Target, a bacterial ABM domain-containing protein: MEWIEIIRLRTQPDVEPLVVKWLKDLVHNIGGTPGLNEARIYTHSAVPGDVSLHILWNTVQDIHAESEIGLMAAETLKKYGILDHTVWLRKGNNGNDPRGQVTR

Starting antibody Fv (heavy-chain residues prefixed H:, light-chain L:, target residues unprefixed; each chain numbered sequentially): VH: EVQLVESGGGLVQPGGSLRLSCAASGFSVSDDAVHWVRQAPGQGLEWVAYIVTLLDETSYADSVKGRFTISADTSKNTAYLQMNSLRAEDTAVYYCAREDLDVDSEIDPGVLDYWGQGTLVTVSS VL: DIQMTQSPSSLSASVGDRVTITCRASQSIYNNLAWYQQKPGKAPKLLIYSASTLQSGVPSRFSGSRSGTDFTLTISSLQPEDFATYYCQQNLFFGSPITFGQGTKVEIK

Co-folded model of the target and the binder:
């Protein structure tokens, strides 16, 4: 089952490079985690200090809450600004349409 | 060219105070983190404290909380460890070490890539 | 707190031997582990970070690996200059204090 975990932080612009460094090293060091397809870091195109981490998961379970990785990252980052932590389930052709099914 | 030089160690009686200095060159203490790590004679490494001046953030090991204070003077590019209410178990070589926080560095946060040579603190009656 | 348990506490080996040192974390730290070398009377020196990445200038005979919470430092062919004490250190990025293992003393026969 494919799902995405998104952690967004609004921090001060001069703190943003430090947050990005921590997230880059987190992404590097969680490599090989079961079910982890990819993790990517984004900065907002217009708002300095807005950073997001997108974790794409593919796991055998059908329903998911925040991952252990996501909860740890969110707990650490929330002291540096306003944090939003959400989980999104993939919808569309995977279960009911032969054109786009991801089987697992 | 990164260097850290500790100073201020010496002999002190229990209950006394010392202030250690960590003079940095080749990086700015305002851009990175500085840690203190100690090593009692014949023993392993024990993390003591860190400061990240950008975040106004300090942290201490439980063994030293309330007795030790880490600080930095960015105009002198120097970190300090104020040690109060010293005990015999505080006897150790005290190292300062750098954590590289540059977003473009390959070295992880929380890794200590440069160390000073250490300064000896002896707490004895 | 995350505890790091090193083994063995000491070992003796001959030049050319393969040496293996193990460090176990009390919880998952992913690849957030560093290895340090300390020679007598000197400050520690960073060898490995991210479990397996060699620091610049470190000889290729050093390597690191991970299996779950077990981490291994390997010296493929021990040299006389490798007489030292080795420490692992967890650096879980976001909120655990850093902690060191107790150390492993490597003695050259």

All structures and binding effects were evaluated in silico, not measured.

## Variant 1

L:p.Asn31Val altered a CDR-L1 residue that touched the target's Asn29 and hydrogen-bonded to the backbone of Asn29 and Gly31. The modelled complex appeared less stable than the parent, here the starting design. Valine retained only a backbone hydrogen bond to Asn29, and H:Asp108 lost its own bond to that residue. A branched, nonpolar side chain probably fitted this polar network poorly.

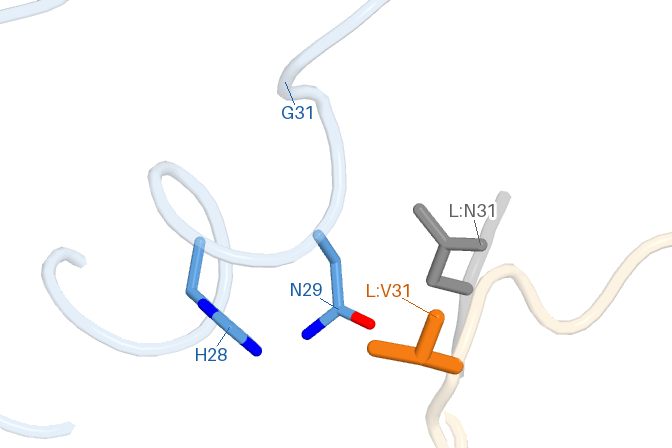
L:p.Asn31Val near target His28, Asn29 and Gly31, with the old side chain gray, the new one orange and target residues blue. Throughout, dashed lines are the polar contacts of just the one model drawn; the text counts only contacts that most of the models share.

## Variant 2

L:p.Asn32Phe replaced the next CDR-L1 residue, which lay against Asn29 and hydrogen-bonded to it. The predicted interface was likely better than the parent's, and the mutation was carried forward. Phenylalanine gave up the hydrogen bond but reached Leu26 as well as Asn29. Covering this hydrophobic patch of helix apparently outweighed the lost polar contact.

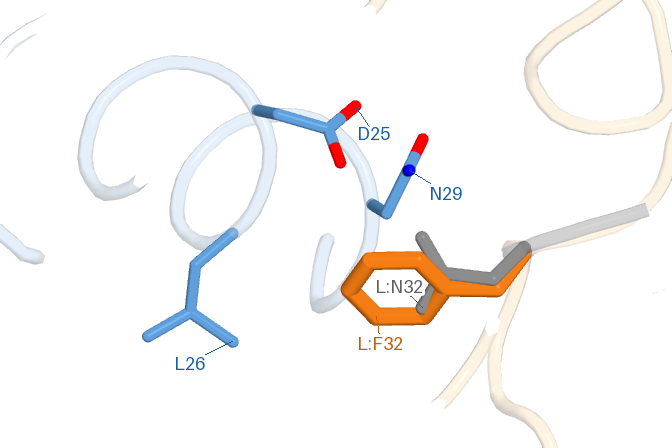
L:p.Asn32Phe with target Asp25, Leu26 and Asn29.

## Variant 3

H:p.Glu57Pro was paired with L:p.Leu92Asp. The CDR-H2 glutamate had formed a salt bridge with Lys79 and a hydrogen bond with Tyr80, while the CDR-L3 leucine rested on Met72. The pair seemed strongly unfavorable to predicted binding. No reliable bound arrangement emerged, so new contacts could not be read. Losing the salt bridge, constraining the loop or placing a charge beside methionine could each have contributed.

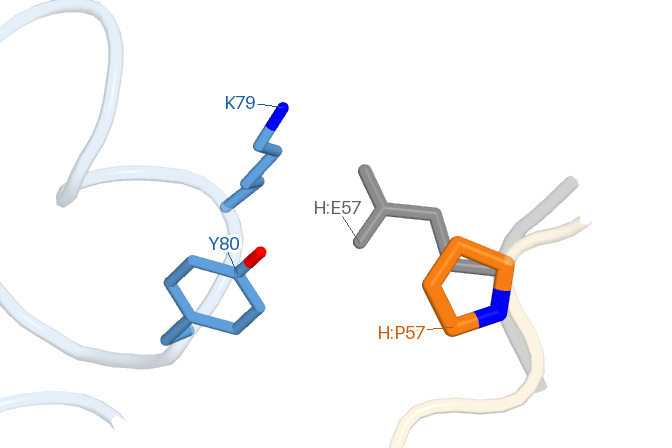
H:p.Glu57Pro with target Lys79 and Tyr80.

## Variant 4

L:p.Phe32Tyr added a hydroxyl to the ring on Leu26 and Asn29, while L:p.Asn91Leu changed a CDR-L3 residue with no consistent target contact. They left the antibody a weaker predicted binder. Tyrosine kept both contacts, and L:Leu91 made no lasting ones. Hydrogen bonds appeared from L:Tyr30 to Glu68 and L:Ser50 to His28, but L:Leu92 left Met72. Neither mutation could be blamed individually.

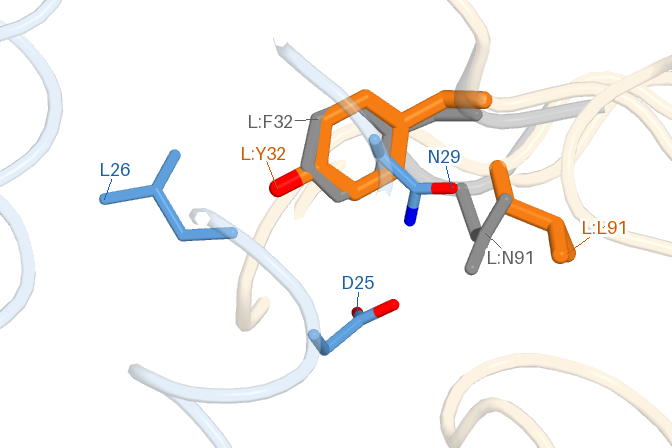
L:p.Phe32Tyr and L:p.Asn91Leu with target Asp25, Leu26 and Asn29.

## Variant 5

H:p.Pro109Leu changed a CDR-H3 residue lying against Lys21, Trp22 and Asp25. It was classified as affinity-enhancing in the model and joined the parent. Leucine touched Leu18, Lys21 and Trp22, and its backbone hydrogen-bonded to Asp25. L:Phe32 also gained contact with Asp25, although H:Asp102 lost a backbone bond to Lys21. The benefit plausibly came from longer hydrophobic reach and a backbone NH, which proline lacks.

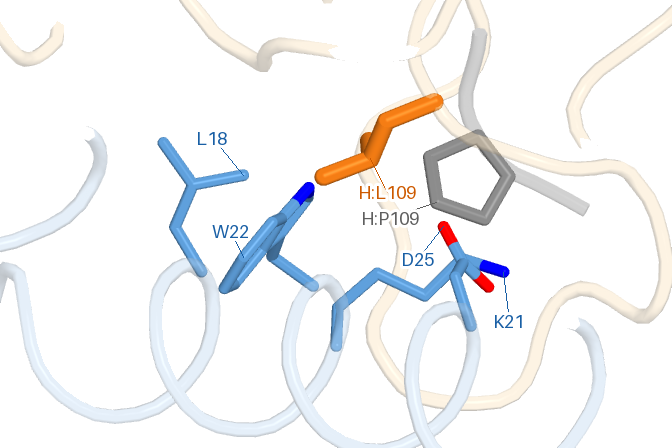
H:p.Pro109Leu with target Leu18, Lys21, Trp22 and Asp25.

## Variant 6

L:p.Phe32Pro removed the aromatic ring spanning Asp25, Leu26 and Asn29. The computed complex appeared far less stable than the parent. Proline only grazed Asn29, which also lost its hydrogen bond from H:Asp108 and its backbone pairing with L:Asn31. The short, rigid residue probably both uncovered the patch and distorted CDR-L1.

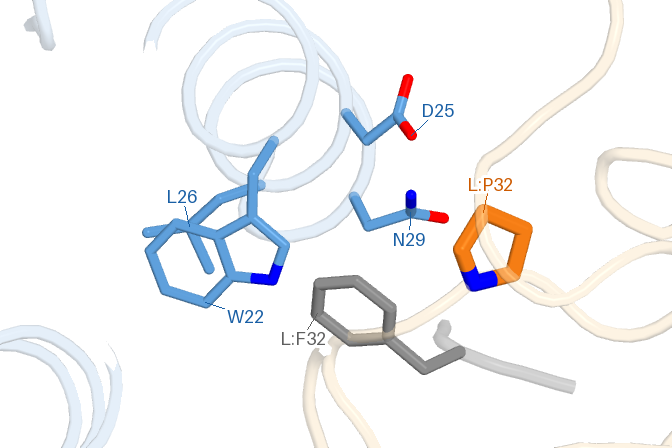
L:p.Phe32Pro with target Trp22, Asp25, Leu26 and Asn29.

## Variant 7

L:p.Phe93Arg and L:p.Phe94Leu replaced adjacent CDR-L3 rings, the first touching Met72 and the second Leu18, Trp22, Thr76 and Tyr80. The modelled interface was likely better than the parent's, and both were kept. Arginine stayed on Met72, while leucine exchanged Thr76 for Val19. L:Leu92 gained a backbone bond to Trp22 and H:Glu57 settled against Tyr80, though H:Leu55 left Leu18 and Tyr80. The loop may have seated better between the helices, but the credit could not be divided.

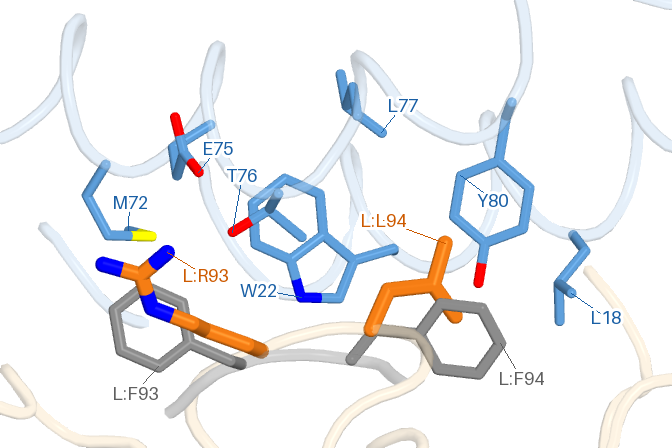
L:p.Phe93Arg and L:p.Phe94Leu with target Leu18, Trp22, Met72, Glu75, Thr76, Leu77 and Tyr80.

## Variant 8

L:p.Asn31Ser shortened a residue that touched Asn29 and bonded to its backbone through both side chain and main chain. The mutation seemed inconsequential for predicted binding, and the parent was retained. Serine lost the side-chain bond but preserved the close contact and the backbone pairing. Valine had lost both of these, suggesting that they mattered more than the asparagine amide.

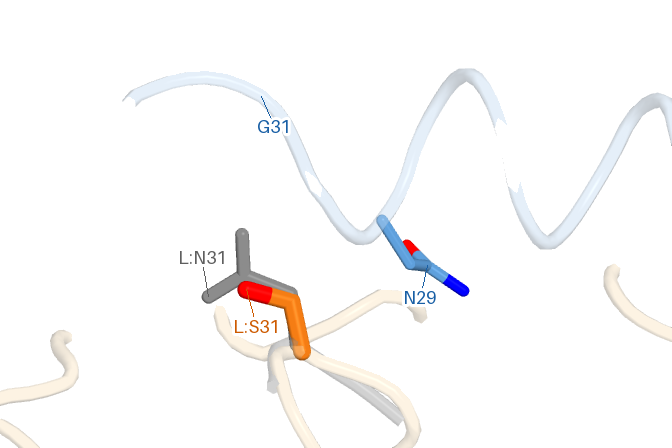
L:p.Asn31Ser with target Asn29 and Gly31.

## Variant 9

H:p.Leu55Lys put a charge on a CDR-H2 residue touching Val15, and L:p.Phe32Tyr modified the ring over Asp25, Leu26 and Asn29. Together they made a much weaker predicted binder. Lysine still touched Val15. Tyrosine hydrogen-bonded to the Leu26 backbone but left Asp25, and H:Glu57 no longer lay against Tyr80. Both mutations brought polar groups to hydrophobic residues, a possible cost, although their shares were unresolved.

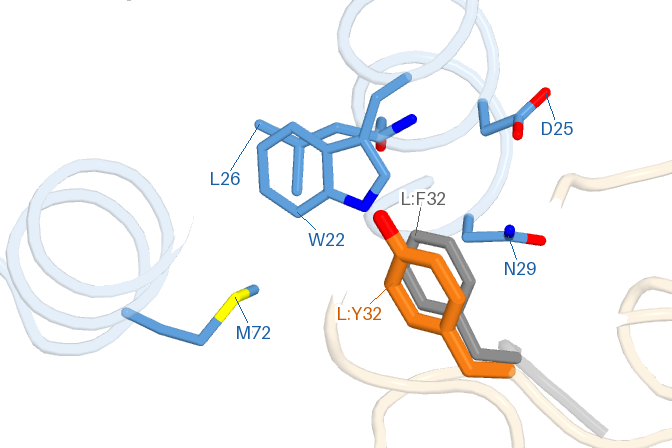
L:p.Phe32Tyr with target Trp22, Asp25, Leu26, Asn29 and Met72.

## Variant 10

L:p.Tyr30His changed the CDR-L1 ring resting on Ile30, Ile69 and Met72. The prediction classed it as affinity-neutral, so it was not adopted. Histidine kept both isoleucines and hydrogen-bonded to Glu68, while both it and L:Arg93 lost Met72. The new polar contact may have offset the reduced packing.

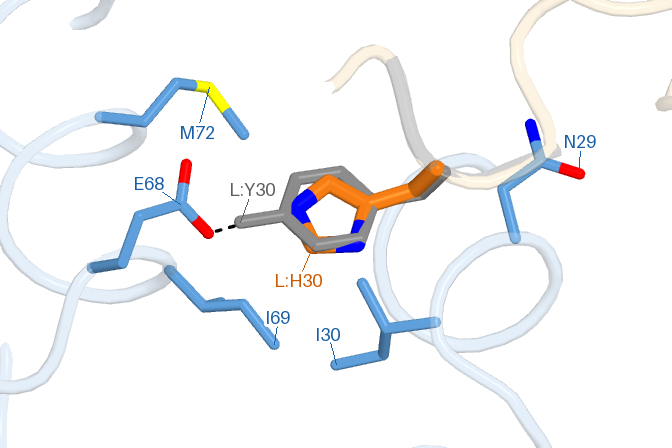
L:p.Tyr30His with target Asn29, Ile30, Glu68, Ile69 and Met72.

## Variant 11

H:p.Leu109Ile moved the branch point of the side chain touching Leu18, Lys21 and Trp22. The modelled complex appeared about as stable as the parent, which stayed in place. Isoleucine lost Trp22 but kept Leu18, Lys21 and the backbone bond to Asp25. Reaching Leu18 and offering a backbone NH, the features both isomers had over proline, seemed sufficient.

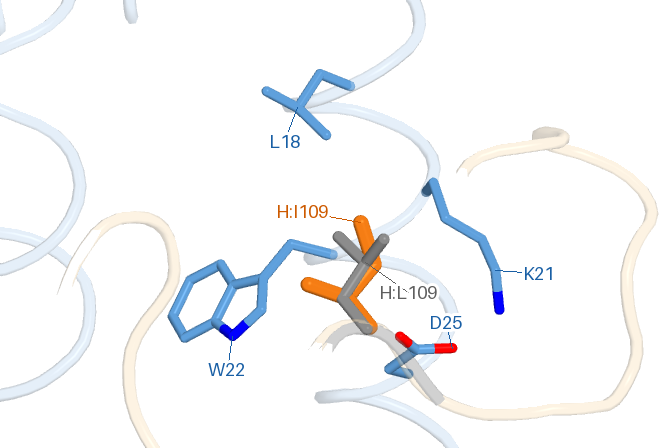
H:p.Leu109Ile with target Leu18, Lys21, Trp22 and Asp25.

## Variant 12

L:p.Phe32Tyr was now tested alone, at the ring covering Asp25, Leu26 and Asn29. The predicted interface was likely worse than the parent's. Tyrosine kept these contacts and added a hydrogen bond to the Leu26 backbone, but L:Leu92 lost its bond to Trp22 and L:Arg93 left Met72. Accommodating the hydroxyl may have disturbed CDR-L3. The result suggested that tyrosine had also contributed to the declines in variants 4 and 9.

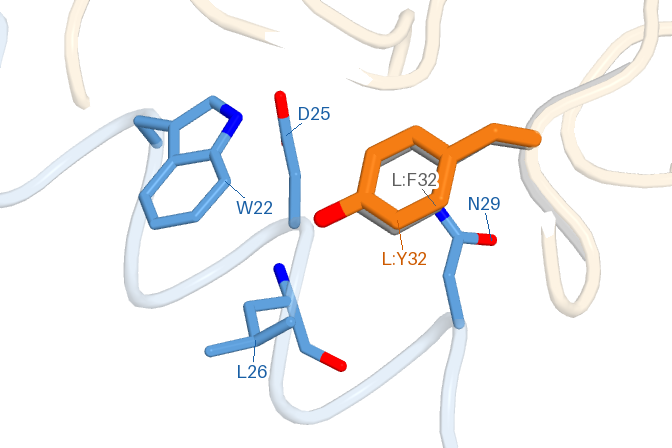
L:p.Phe32Tyr with target Trp22, Asp25, Leu26 and Asn29.

## Variant 13

L:p.Arg93Gly removed a CDR-L3 side chain that touched Met72. It seemed to make little difference to computed binding and was not carried forward. Glycine formed a backbone bond to Trp22 as L:Leu92 lost its own. Arginine thus appeared dispensable, hinting that variant 7 owed its gain to L:Leu94 or to the removal of L:Phe93.

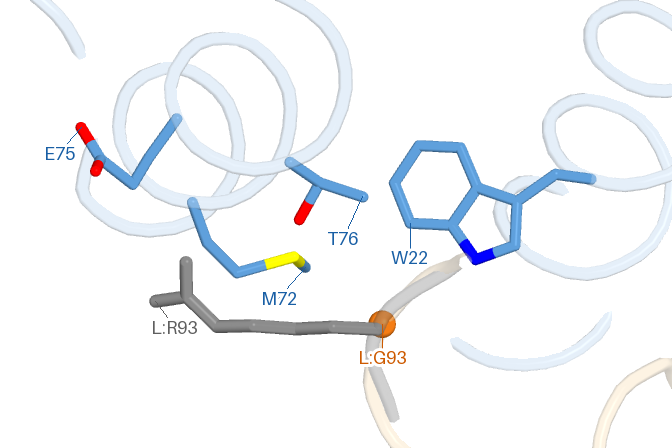
L:p.Arg93Gly with target Trp22, Met72, Glu75 and Thr76.

## Variant 14

H:p.Ser105Asp added a negative charge at a CDR-H3 residue whose backbone hydrogen-bonded to Lys21. It left an about equally good predicted binder, and serine was retained. The backbone bond persisted, but aspartate formed no salt bridge, and neighboring H:Asp104 lost its bridge to Lys24. This position probably contributed mainly through its main chain.

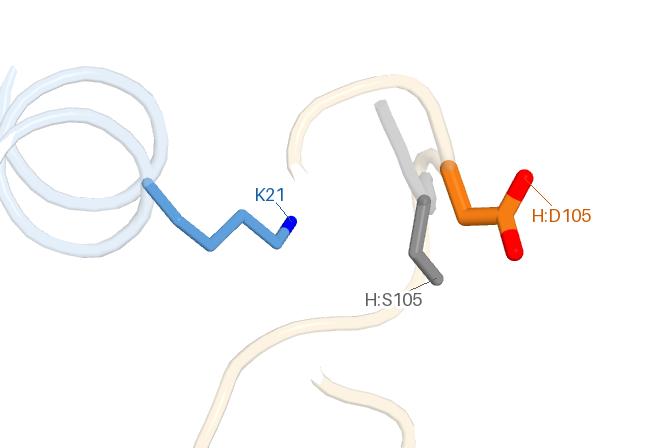
H:p.Ser105Asp with target Lys21.

## Variant 15

L:p.Leu94Ile reshaped the CDR-L3 side chain nestled among Leu18, Val19, Trp22 and Tyr80. Its predicted class was affinity-neutral, and the parent was unchanged. Isoleucine contacted only Trp22 and Tyr80, suggesting that an aliphatic group against these aromatic residues was enough.

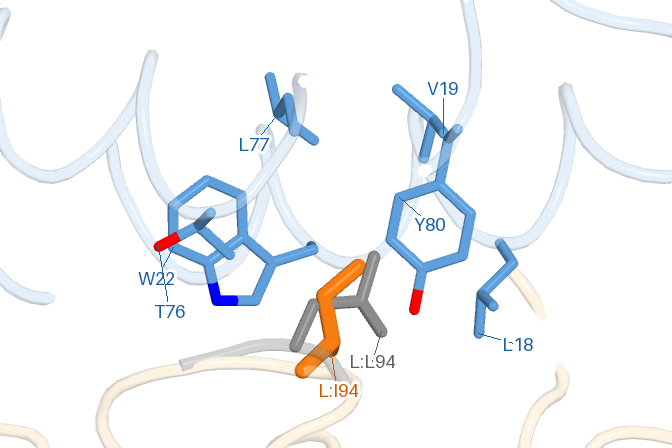
L:p.Leu94Ile with target Leu18, Val19, Trp22, Thr76, Leu77 and Tyr80.

## Variant 16

L:p.Phe32Val shrank the residue over Asp25, Leu26 and Asn29. Alongside it, L:p.Leu92Gln replaced a leucine that touched Met72 and bonded to Trp22 through its backbone. The computed complex appeared much less stable than the parent. Valine reached only Asn29, glutamine held no persistent contact, and L:Gly95 lost a backbone bond to Lys79. Loosening both light-chain loops probably explained the drop, though the mutations were not separated.

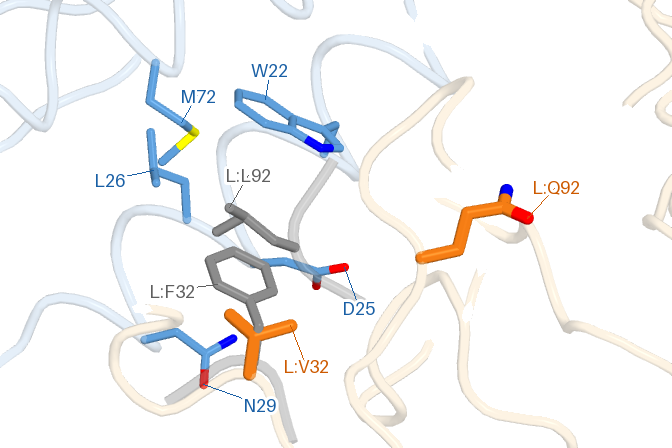
L:p.Phe32Val and L:p.Leu92Gln with target Trp22, Asp25, Leu26, Asn29 and Met72.

## Variant 17

L:p.Phe32Lys substituted a flexible, positive side chain for the ring on Asp25, Leu26 and Asn29. The modelled interface was likely worse than the parent's. Lysine reached Leu26 and Asn29 but lost Asp25, forming no salt bridge with it. A thin, charged chain presumably covered the patch less well than a flat, nonpolar ring.

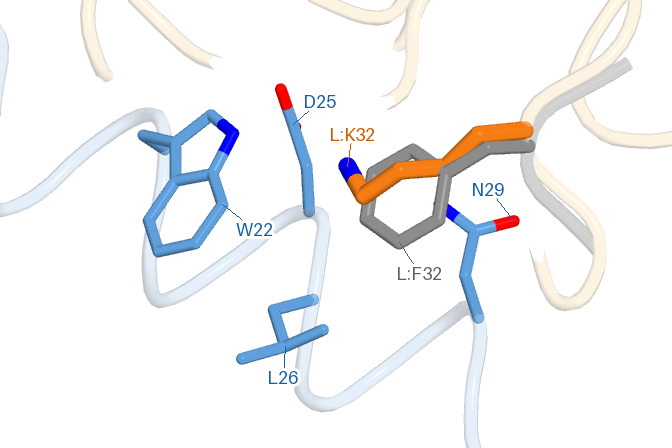
L:p.Phe32Lys with target Trp22, Asp25, Leu26 and Asn29.

## Variant 18

H:p.Leu109Trp enlarged the residue on Leu18, Lys21 and Trp22, while L:p.Phe32Leu replaced the ring on Asp25, Leu26 and Asn29. The combination seemed unfavorable to predicted binding. Tryptophan lost Lys21 but kept the other contacts and the backbone bond to Asp25. L:Leu32 touched only Asn29, and L:Tyr30 left Met72. Uncovering Leu26 was a plausible cause, but tryptophan's own effect remained unknown.

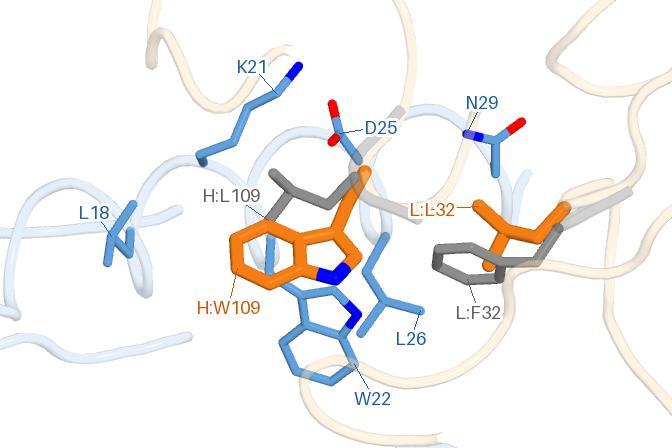
H:p.Leu109Trp and L:p.Phe32Leu with target Leu18, Lys21, Trp22, Asp25, Leu26 and Asn29.

## Final design

The best design was variant 7, carrying H:p.Pro109Leu, L:p.Asn32Phe, L:p.Phe93Arg and L:p.Phe94Leu. It was predicted to bind far better than the starting antibody, with a confidently modelled interface.

Final sequence: VH: EVQLVESGGGLVQPGGSLRLSCAASGFSVSDDAVHWVRQAPGQGLEWVAYIVTLLDETSYADSVKGRFTISADTSKNTAYLQMNSLRAEDTAVYYCAREDLDVDSEIDLGVLDYWGQGTLVTVSS VL: DIQMTQSPSSLSASVGDRVTITCRASQSIYNFLAWYQQKPGKAPKLLIYSASTLQSGVPSRFSGSRSGTDFTLTISSLQPEDFATYYCQQNLRLGSPITFGQGTKVEIK

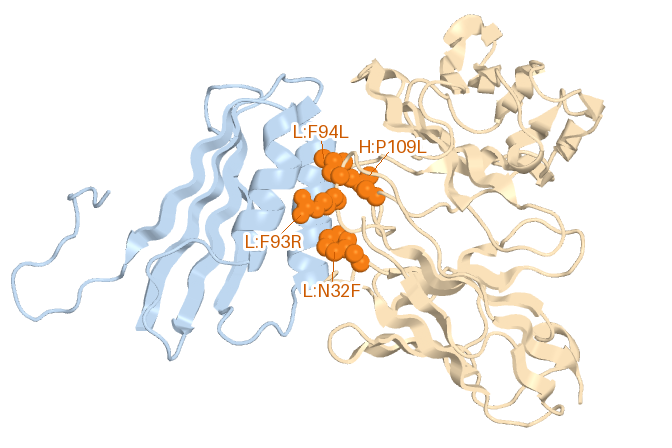
The final complex, with the target pale blue, the binder pale orange and side chains differing from the start as orange spheres.

## What the predictions favored

The predictions favored nonpolar side chains along the target helix running from Leu18 to Asn29. L:32 was best filled by phenylalanine over Asp25, Leu26 and Asn29. H:109 suited leucine or isoleucine, reaching Leu18 with a backbone bond to Asp25. L:94 accepted either isomer against Trp22 and Tyr80.

Polar contacts framed this packing. L:31 suited asparagine or serine, preserving the backbone pairing with Asn29, and the CDR-H3 backbone held Lys21 and Lys24. L:30 tolerated tyrosine or histidine against Ile30 and Ile69, while L:93 and H:105 accepted the alternatives tried. H:Glu57 at Lys79 and Tyr80, H:Leu55 at Val15 and L:Leu92 at Met72 seemed worth keeping, although they were changed only in double mutants.

The predictions argued against valine at L:31 and against proline at H:109 or L:32. At L:32 they also disfavored a charge or an added hydroxyl, even one that made a new hydrogen bond, and probably any aliphatic side chain too short to reach Leu26.